# A nanobody against a DUF4180 domain-containing protein

The starting design is a nanobody that sits against the C-terminal helix of its target, a DUF4180 domain-containing protein, and reaches a neighbouring strand with CDR3.

Starting nanobody: EVQVVESGGGLVQPGGSLRLSCAASGFSSEYTLLTIGWYRQAPGNQHERVAIILSSGETHYPDSVKGRFTISRDNAKNTGYLQMNSLKSEDTAVYYCAALLLHRTYKWYWGQGTQVTVSS

Target: MKIEKVEAAGGNIAIVSSNEILIEDVQSALDLMATVQYEADCDRIIINKSLISERFFDLKTRLAGEILQKFINYRKKLAIVGDFSVYSSQSLKDFIYESNKGNAIFFLPSEEQAIEKLSI

This is the structural model for those sequences.
Amino acid sequence: MKIEKVEAAGGNIAIVSSNEILIEDVQSALDLMATVQYEADCDRIIINKSLISERFFDLKTRLAGEILQKFINYRKKLAIVGDFSVYSSQSLKDFIYESNKGNAIFFLPSEEQAIEKLSI
Amino acid sequence: EVQVVESGGGLVQPGGSLRLSCAASGFSSEYTLLTIGWYRQAPGNQHERVAIILSSGETHYPDSVKGRFTISRDNAKNTGYLQMNSLKSEDTAVYYCAALLLHRTYKWYWGQGTQVTVSS
């Protein structure tokens, strides 16, 4: 796991890369938050969609909602970068739309947009 | 080499208006100007963000200036603007422009600041 830091108002934003899945359940999401906080002192995290288990994007698992709640509770932010048009589920599209209107988890098409959004 | 330069500050009466400019220069076409933001600092206070405009044109303002301040940008000139209307004494501060550029990494560049004084 590799962390690149970008300065922004209110501290740094962490861009995290890996050759392994980083989020596959609630515990791995909490471990990611803790590791980024410990190693980089960052409350705002950017990861690529490829680092997240596809179970996250299947709302029947309740994984996305539970992880979103943890980010809210710990006052952390996550931007997930990738192509979300590949998903056909209307409930997932609605979840993404509502999450993007919030202030905890964002689904964005590019790293540039993620940096800008988290710098708000 | 990269420069961010503010202009347009000055003394104005309460209820008056000022327009600040922020010119970003000194970089090649390999750089991408992403976000432009305006921040202010009064003596003894922390920096407060008063406006931000993303490369998409999306804007954000805190409640303290919403409806009175408008940020805009001219991408052909790499310039941002802050129109400040209905100015109040509590708007008195040094106003700083900040620009987020991407070349090989993401970096914020800050101007030197311009004084805005609202006083009768």
């Amino acid at each position: 796991m590799k962390i690149e830091k970008v300065e922004a108002a209110g501290g740094n934003i962490a861009i995290v890369s890996s050759n392994e899945i980083l989020i596959e359940d609630v515990q791995s999401a909490l471990d990611l938050m803790a590791t980024v906080q410990y190693e980089a002192d960052c409350d705002r995290i950017i990861i690529n969609k490829s680092l997240i288990s596809e179970r996250f994007f299947d709302l029947k698992t309740r994984l996305a909602g539970e992880i979103l709640q943890k980010f809210i509770n710990y006052r952390k932010k996550l931007a997930i970068v990738g192509d979300f048009s590949v998903y056909s589920s209307q409930s997932l599209k609605d979840f993404i739309y509502e999450s993007n209107k919030g202030n905890a988890i964002f689904f964005l098409p590019s790293e540039e947009q993620a940096i800008e959004k988290l710098s708000i | 080499e990269v420069q961010v330069v503010e202009s347009g500050g000055g003394l104005v009466q309460p209820g008056g208006s000022l327009r600040l400019s922020c010119a970003a220069s000194g970089f090649s076409s390999e750089y991408t100007l992403l976000t432009i933001g305006w921040y202010r600092q009064a003596p003894g206070n922390q920096h407060e963000r008063v406006a931000i405009i993303l490369s998409s044109g999306e804007t954000h303002y805190p409640d303290s200036v919403k409806g009175r301040f408008t940020i805009s940008r001219d991408n052909a000139k790499n310039t941002g603007y802050l129109q400040m209307n209905s100015l109040k004494s509590e708007d008195t501060a040094v106003y700083y422009c900040a620009a987020l550029l991407l070349h090989r990494t993401y970096k914020w560049y800050w101007g030197q600041g311009t004084q805005v004084t609202v006083s009768s």

Numbering is sequential along each chain, without an antibody scheme. The binder's Leu34, Thr35, Leu54 and Ser55 surround target Glu116, while its Tyr106 spans helix and strand. All structures are computed, and each outcome reflects a model's assessment of the interface rather than a measurement.

## Design 1

What does L34D do in CDR1?

It is predicted to be strongly deleterious. Binder Leu34 rests against target Glu112 and Glu116; with aspartate, no reliable pose emerges. Losing nonpolar surface while adding negative charge beside two glutamates is a likely cause.

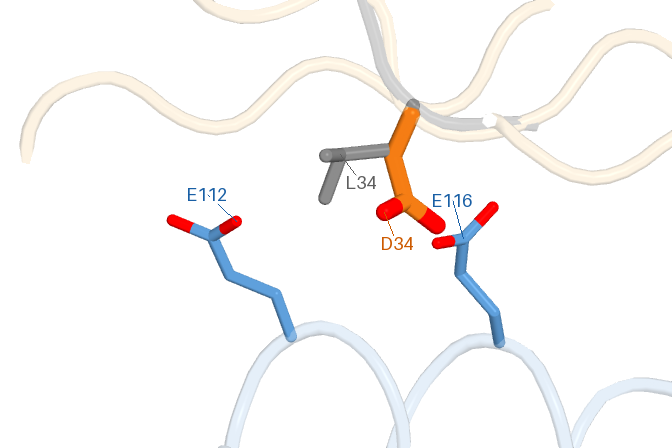
L34D laid onto the earlier pose, with the old side chain gray, the new one orange, and target Glu112 and Glu116 blue. Each close-up shows one of several predicted models, with close polar atoms joined by dashes; the text follows the consensus of the predictions, so the two can differ.

## Design 2

How does E58W fare in CDR2?

This design is expected to be a much weaker binder. Binder Glu58 forms a salt bridge with target Lys117, which bulky, uncharged tryptophan cannot reproduce. That may explain why the nanobody's placement becomes uncertain.

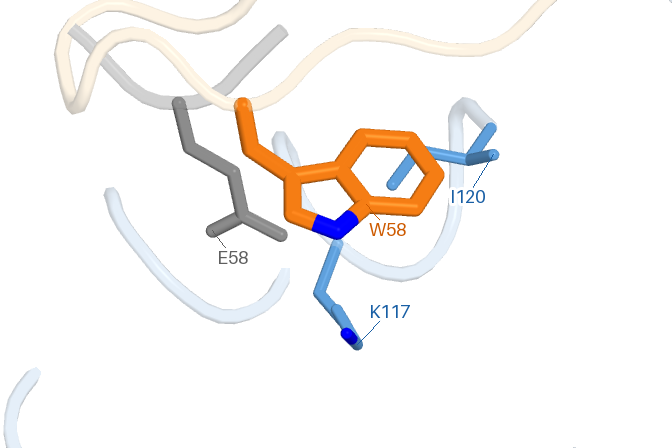
E58W with target Lys117 and Ile120.

## Design 3

What follows from L34Y+S55N+H60I?

The combination is predicted to be strongly deleterious. Besides Leu34, it replaces binder Ser55, which hydrogen-bonds to target Glu116 through backbone and side chain, and binder His60, which lies against target Ile120. No dependable pose remains, and no single substitution can be blamed.

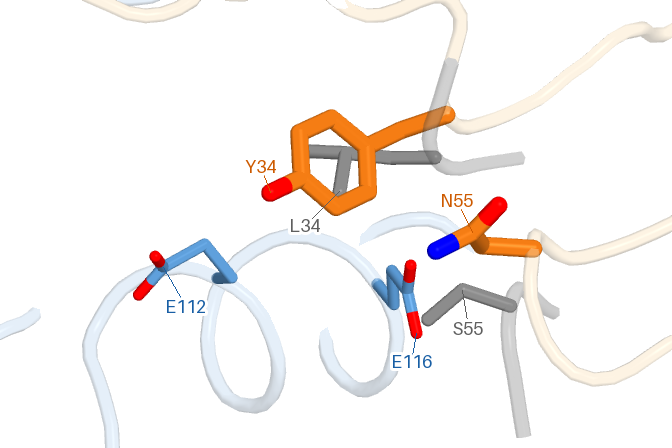
L34Y and S55N with target Glu112 and Glu116.

## Design 4

What is the effect of Y106E in CDR3?

A much weaker binder is expected. Binder Tyr106 contacts target Val6, Ile15, Glu111, Glu112 and Ile115, hydrogen-bonding to Glu111. Glutamate probably suits neither the nonpolar nor the acidic parts of this patch, and the pose is unresolved.

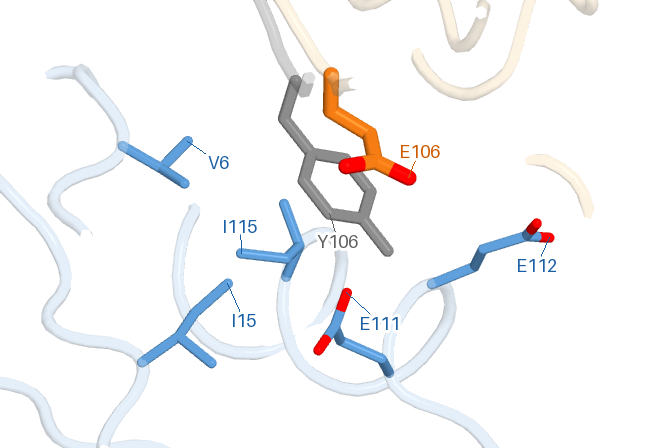
Y106E laid onto the earlier pose, with target Val6, Ile15, Glu111, Glu112 and Ile115.

## Design 5

How does L34R compare with the running best?

It is predicted to be deleterious. Arginine could in principle pair with target Glu112 or Glu116, but no convincing pose appears. Leucine's compact, nonpolar fit against them may matter more than charge complementarity.

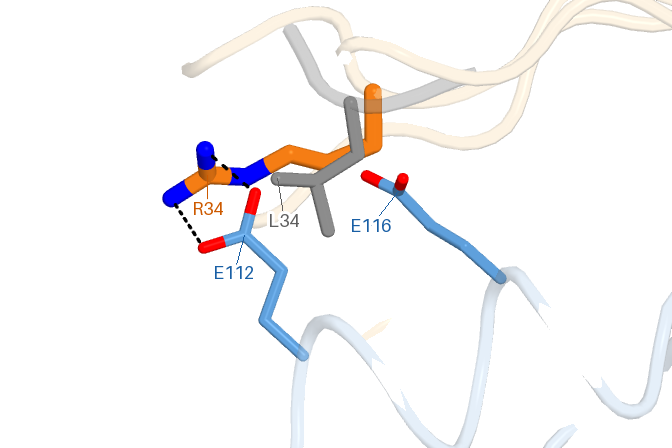
L34R with target Glu112 and Glu116.

## Design 6

What does L102Y do in CDR3?

It is predicted to be beneficial, and this design becomes the running best. Binder Leu102 lies against target Glu112, whereas tyrosine only grazes it. Binder Arg49 also loses its hydrogen bond to the backbone of target Ser119. These contacts do not explain the gain.

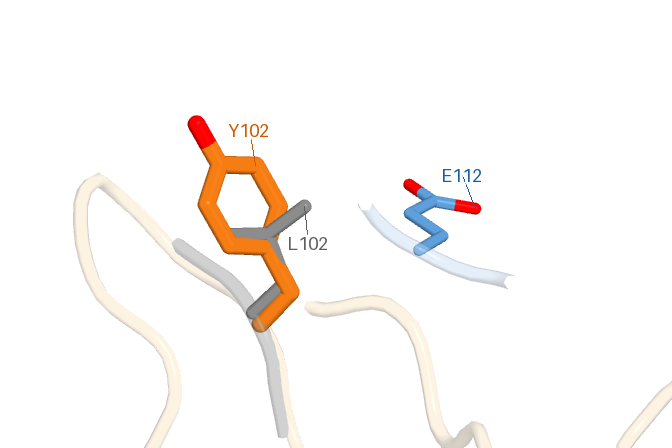
L102Y with target Glu112.

## Design 7

What happens with H60A+L100F+Y102Q?

The result is expected to be a much weaker binder. Alanine removes the binder ring that meets target Ile120. Phenylalanine adds bulk where binder Leu100 brushes target Ile115 and Glu116, and glutamine replaces the newly gained tyrosine. The pose is uncertain, and the effects cannot be separated.

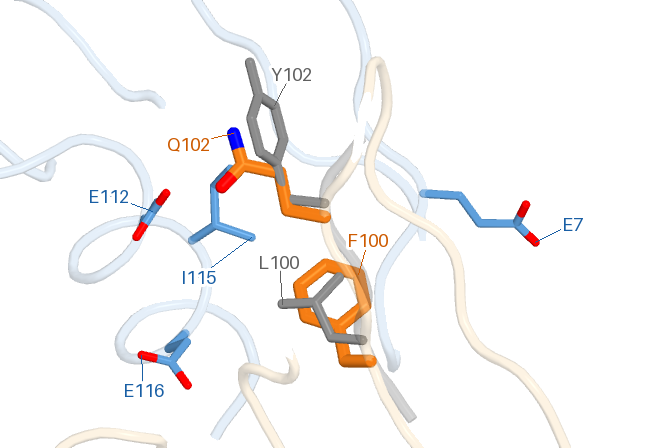
L100F and Y102Q with target Glu7, Glu112, Ile115 and Glu116.

## Design 8

How does S56D fare in CDR2?

The substitution is predicted to be deleterious. Neither serine nor aspartate touches the target consistently here, so direct contacts offer no explanation.

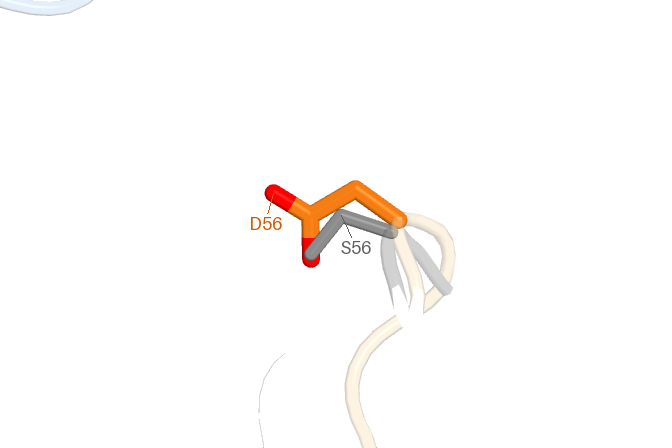
S56D, with no target residue close enough to draw.

## Design 9

What comes of L34F?

A much weaker binder is expected. Phenylalanine is nonpolar like leucine, yet the seat on target Glu112 and Glu116 gives way to an uncertain pose. Together with aspartate and arginine, this suggests that shape matters here as well as polarity.

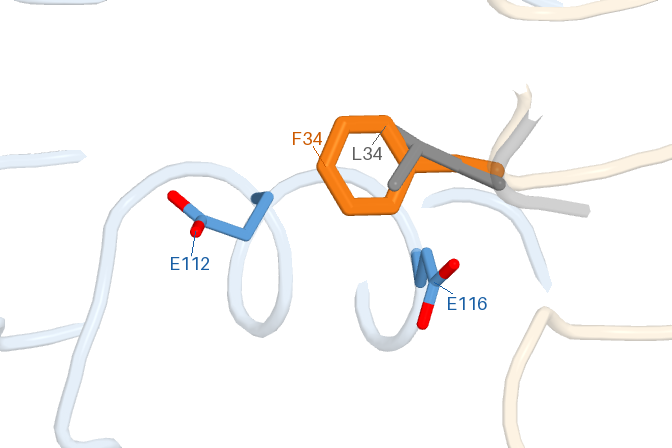
L34F with target Glu112 and Glu116.

## Design 10

What does H60I do by itself?

It is predicted to be strongly deleterious. Isoleucine might seem a natural partner for target Ile120, but the nanobody can no longer be placed reliably. Histidine's flat ring or polarity may supply something a branched hydrocarbon lacks.

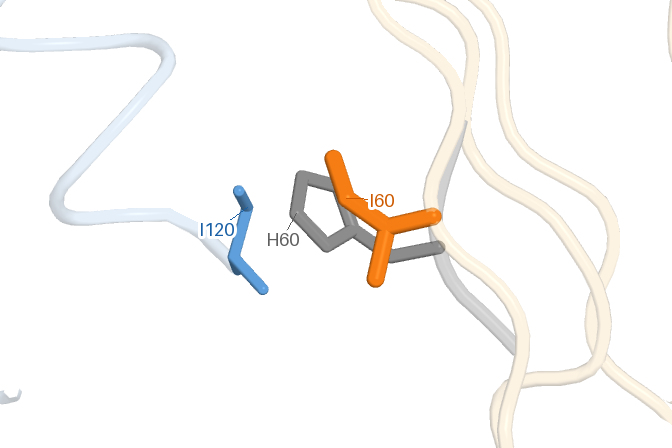
H60I with target Ile120.

## Design 11

How does T35E+L54Y+L100I compare?

This design is expected to be a much weaker binder. Binder Thr35 hydrogen-bonds to target Glu116, binder Leu54 covers target Glu116 and Ile120, and binder Leu100 skims the helix. Charge repulsion at position 35 or crowding at 54 could account for the unresolved pose, though neither is isolated.

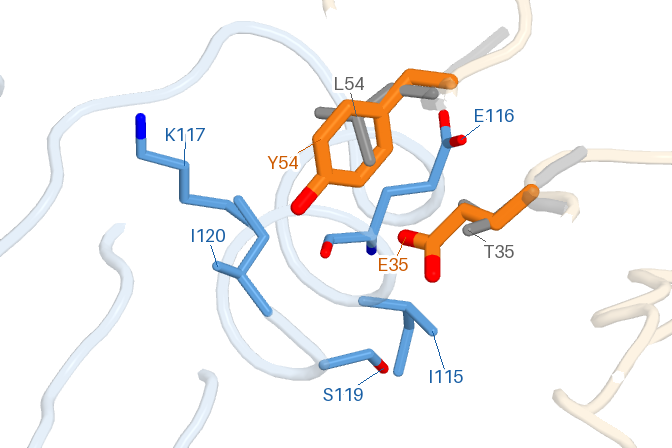
T35E and L54Y laid onto the earlier pose, with target Ile115, Glu116, Lys117, Ser119 and Ile120.

## Design 12

What is the effect of L100D?

It is predicted to be strongly deleterious. Although binder Leu100 touches target Ile115 and Glu116 only lightly, aspartate leaves no trustworthy pose. A carboxylate is plausibly costly beside nonpolar and acidic neighbours.

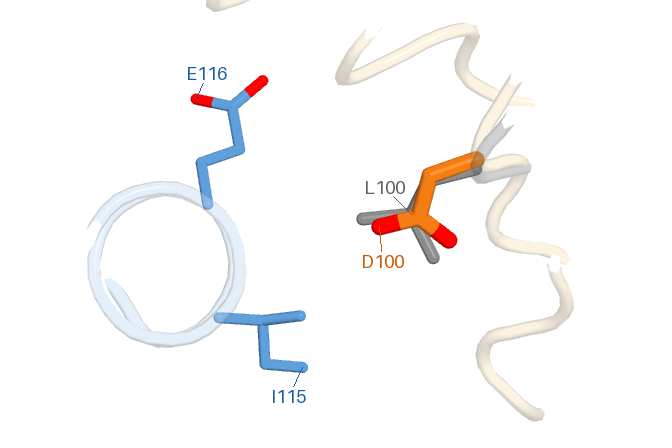
L100D with target Ile115 and Glu116.

## Design 13

What happens with Y106M?

The design is expected to be a much weaker binder. Methionine could suit target Val6 and Ile115, but it lacks tyrosine's ring and cannot replace its hydrogen bond to target Glu111. The pose is doubtful, suggesting that nonpolar character alone is insufficient.

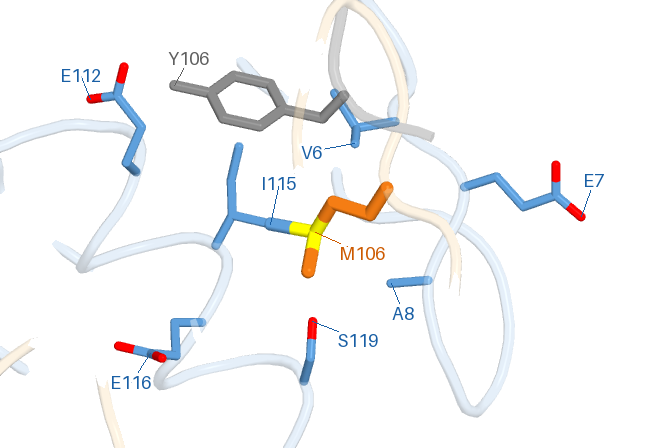
Y106M with target Val6, Glu7, Ala8, Glu112, Ile115, Glu116 and Ser119.

## Design 14

What follows from L34W+L100D+Y106N?

Together they are predicted to be strongly deleterious. Tryptophan adds bulk by target Glu112 and Glu116, asparagine removes the ring spanning helix and strand, and no clear pose survives. L100D already causes a large predicted loss alone, so the others' shares are unknown.

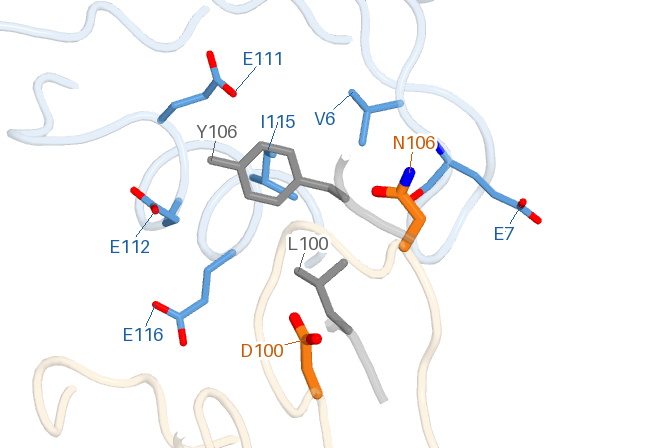
Y106N and L100D with target Val6, Glu7, Glu111, Glu112, Ile115 and Glu116.

## Design 15

What comes of S56D+T105R+Y106V?

This design is expected to be a much stronger binder and becomes the running best. The pose shifts. Binder Val106 gives up tyrosine's hydrogen bond to target Glu111, nestles against target Ala8, Ile115 and Ser119, and forms a backbone-to-backbone hydrogen bond with target Glu7. Where binder Thr105 only brushes target Glu4, Arg105 lies along target Glu7 and makes a salt bridge. Binder Asp56 just reaches target Gln113.

Elsewhere, binder Thr32 gains a hydrogen bond to target Glu112, binder Tyr102 settles against that glutamate, and binder Thr35 meets target Ile120. The binder's Leu34, His60 and Trp108 lose their packing with target Glu112, Ile120 and Ala8, respectively.

Compact valine may let CDR3 approach the strand while arginine secures it, but the credit belongs to the combination. S56D alone is predicted to be deleterious, so its role here is unclear.

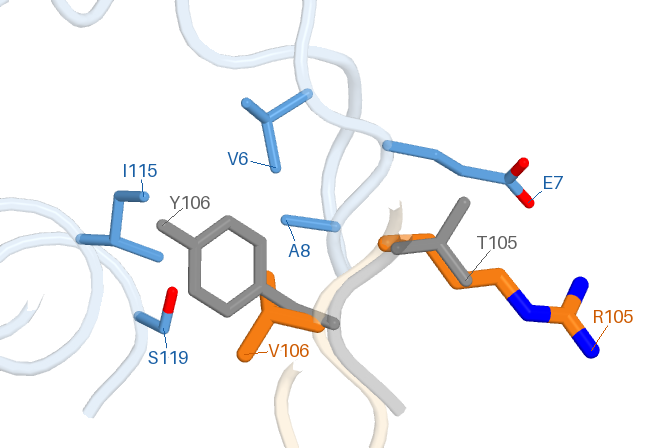
Y106V and T105R, with the old binder laid onto the new pose beside target Val6, Glu7, Ala8, Ile115 and Ser119.

## Design 16

How does L34Y+S55K+R104P fare?

The set is predicted to be strongly deleterious. Binder Leu34 and Ser55 both engage target Glu116, and larger replacements may crowd it despite lysine's favorable charge. Proline may constrain CDR3 where binder Arg104 grazes target Val6 and Glu7. With no reliable pose, these remain unseparated possibilities.

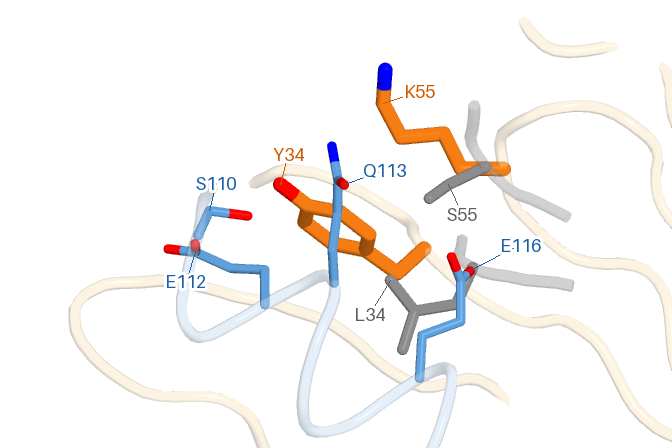
L34Y and S55K with target Ser110, Glu112, Gln113 and Glu116.

## Design 17

What does E30D+Y102L+V106Y do?

A weaker binder is expected. The pose shifts, and binder Tyr106 recovers its original contacts in place of valine's, including the hydrogen bond to target Glu111. Binder Leu102 touches target Glu112 alone, whereas Tyr102 also covers target Val6 and Ile115. Binder position 30 makes no consistent contact either way.

Binder Arg105 stops packing against target Glu7, and binder Thr32 loses its hydrogen bond, while binder Arg49 and His60 return to target Ile120. Since Asp56 and Arg105 remain, their presence evidently does not guarantee the favored arrangement.

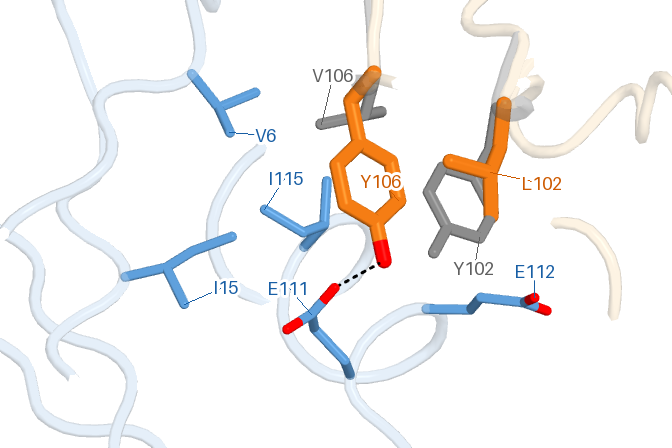
V106Y and Y102L, with the old binder laid onto the new pose beside target Val6, Ile15, Glu111, Glu112 and Ile115.

## What the target wants

Design 15 is the best overall, carrying S56D+L102Y+T105R+Y106V. It is expected to be a much stronger binder than the start, with moderate confidence in its modelled interface.

Final nanobody: EVQVVESGGGLVQPGGSLRLSCAASGFSSEYTLLTIGWYRQAPGNQHERVAIILSDGETHYPDSVKGRFTISRDNAKNTGYLQMNSLKSEDTAVYYCAALLYHRRVKWYWGQGTQVTVSS

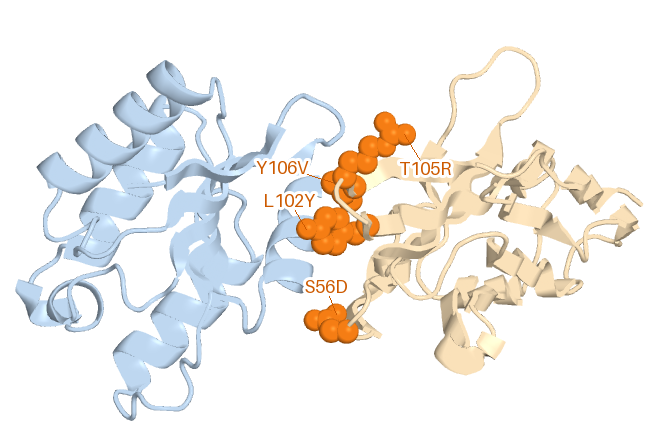
The final complex, with the target pale blue, the binder pale orange, and side chains that differ from the start as orange spheres.

On the helix, the predictions favor enclosing target Glu116 with leucines at binder positions 34 and 54 and small hydrogen-bonding side chains, Thr35 and Ser55. Binder Glu58 pairs with target Lys117, and binder Thr32 with target Glu112.

Toward the strand, they favor a CDR3 combination: aromatic Tyr102 across target Val6, Glu112 and Ile115, positive Arg105 at target Glu7, and compact Val106 with its backbone bonded to the strand.

They disfavor aspartate, arginine or phenylalanine at binder position 34, aspartate at 100 and tryptophan at 58. In the earlier pose where these are tested, isoleucine at 60, glutamate or methionine at 106, and aspartate at 56 on its own are also best avoided.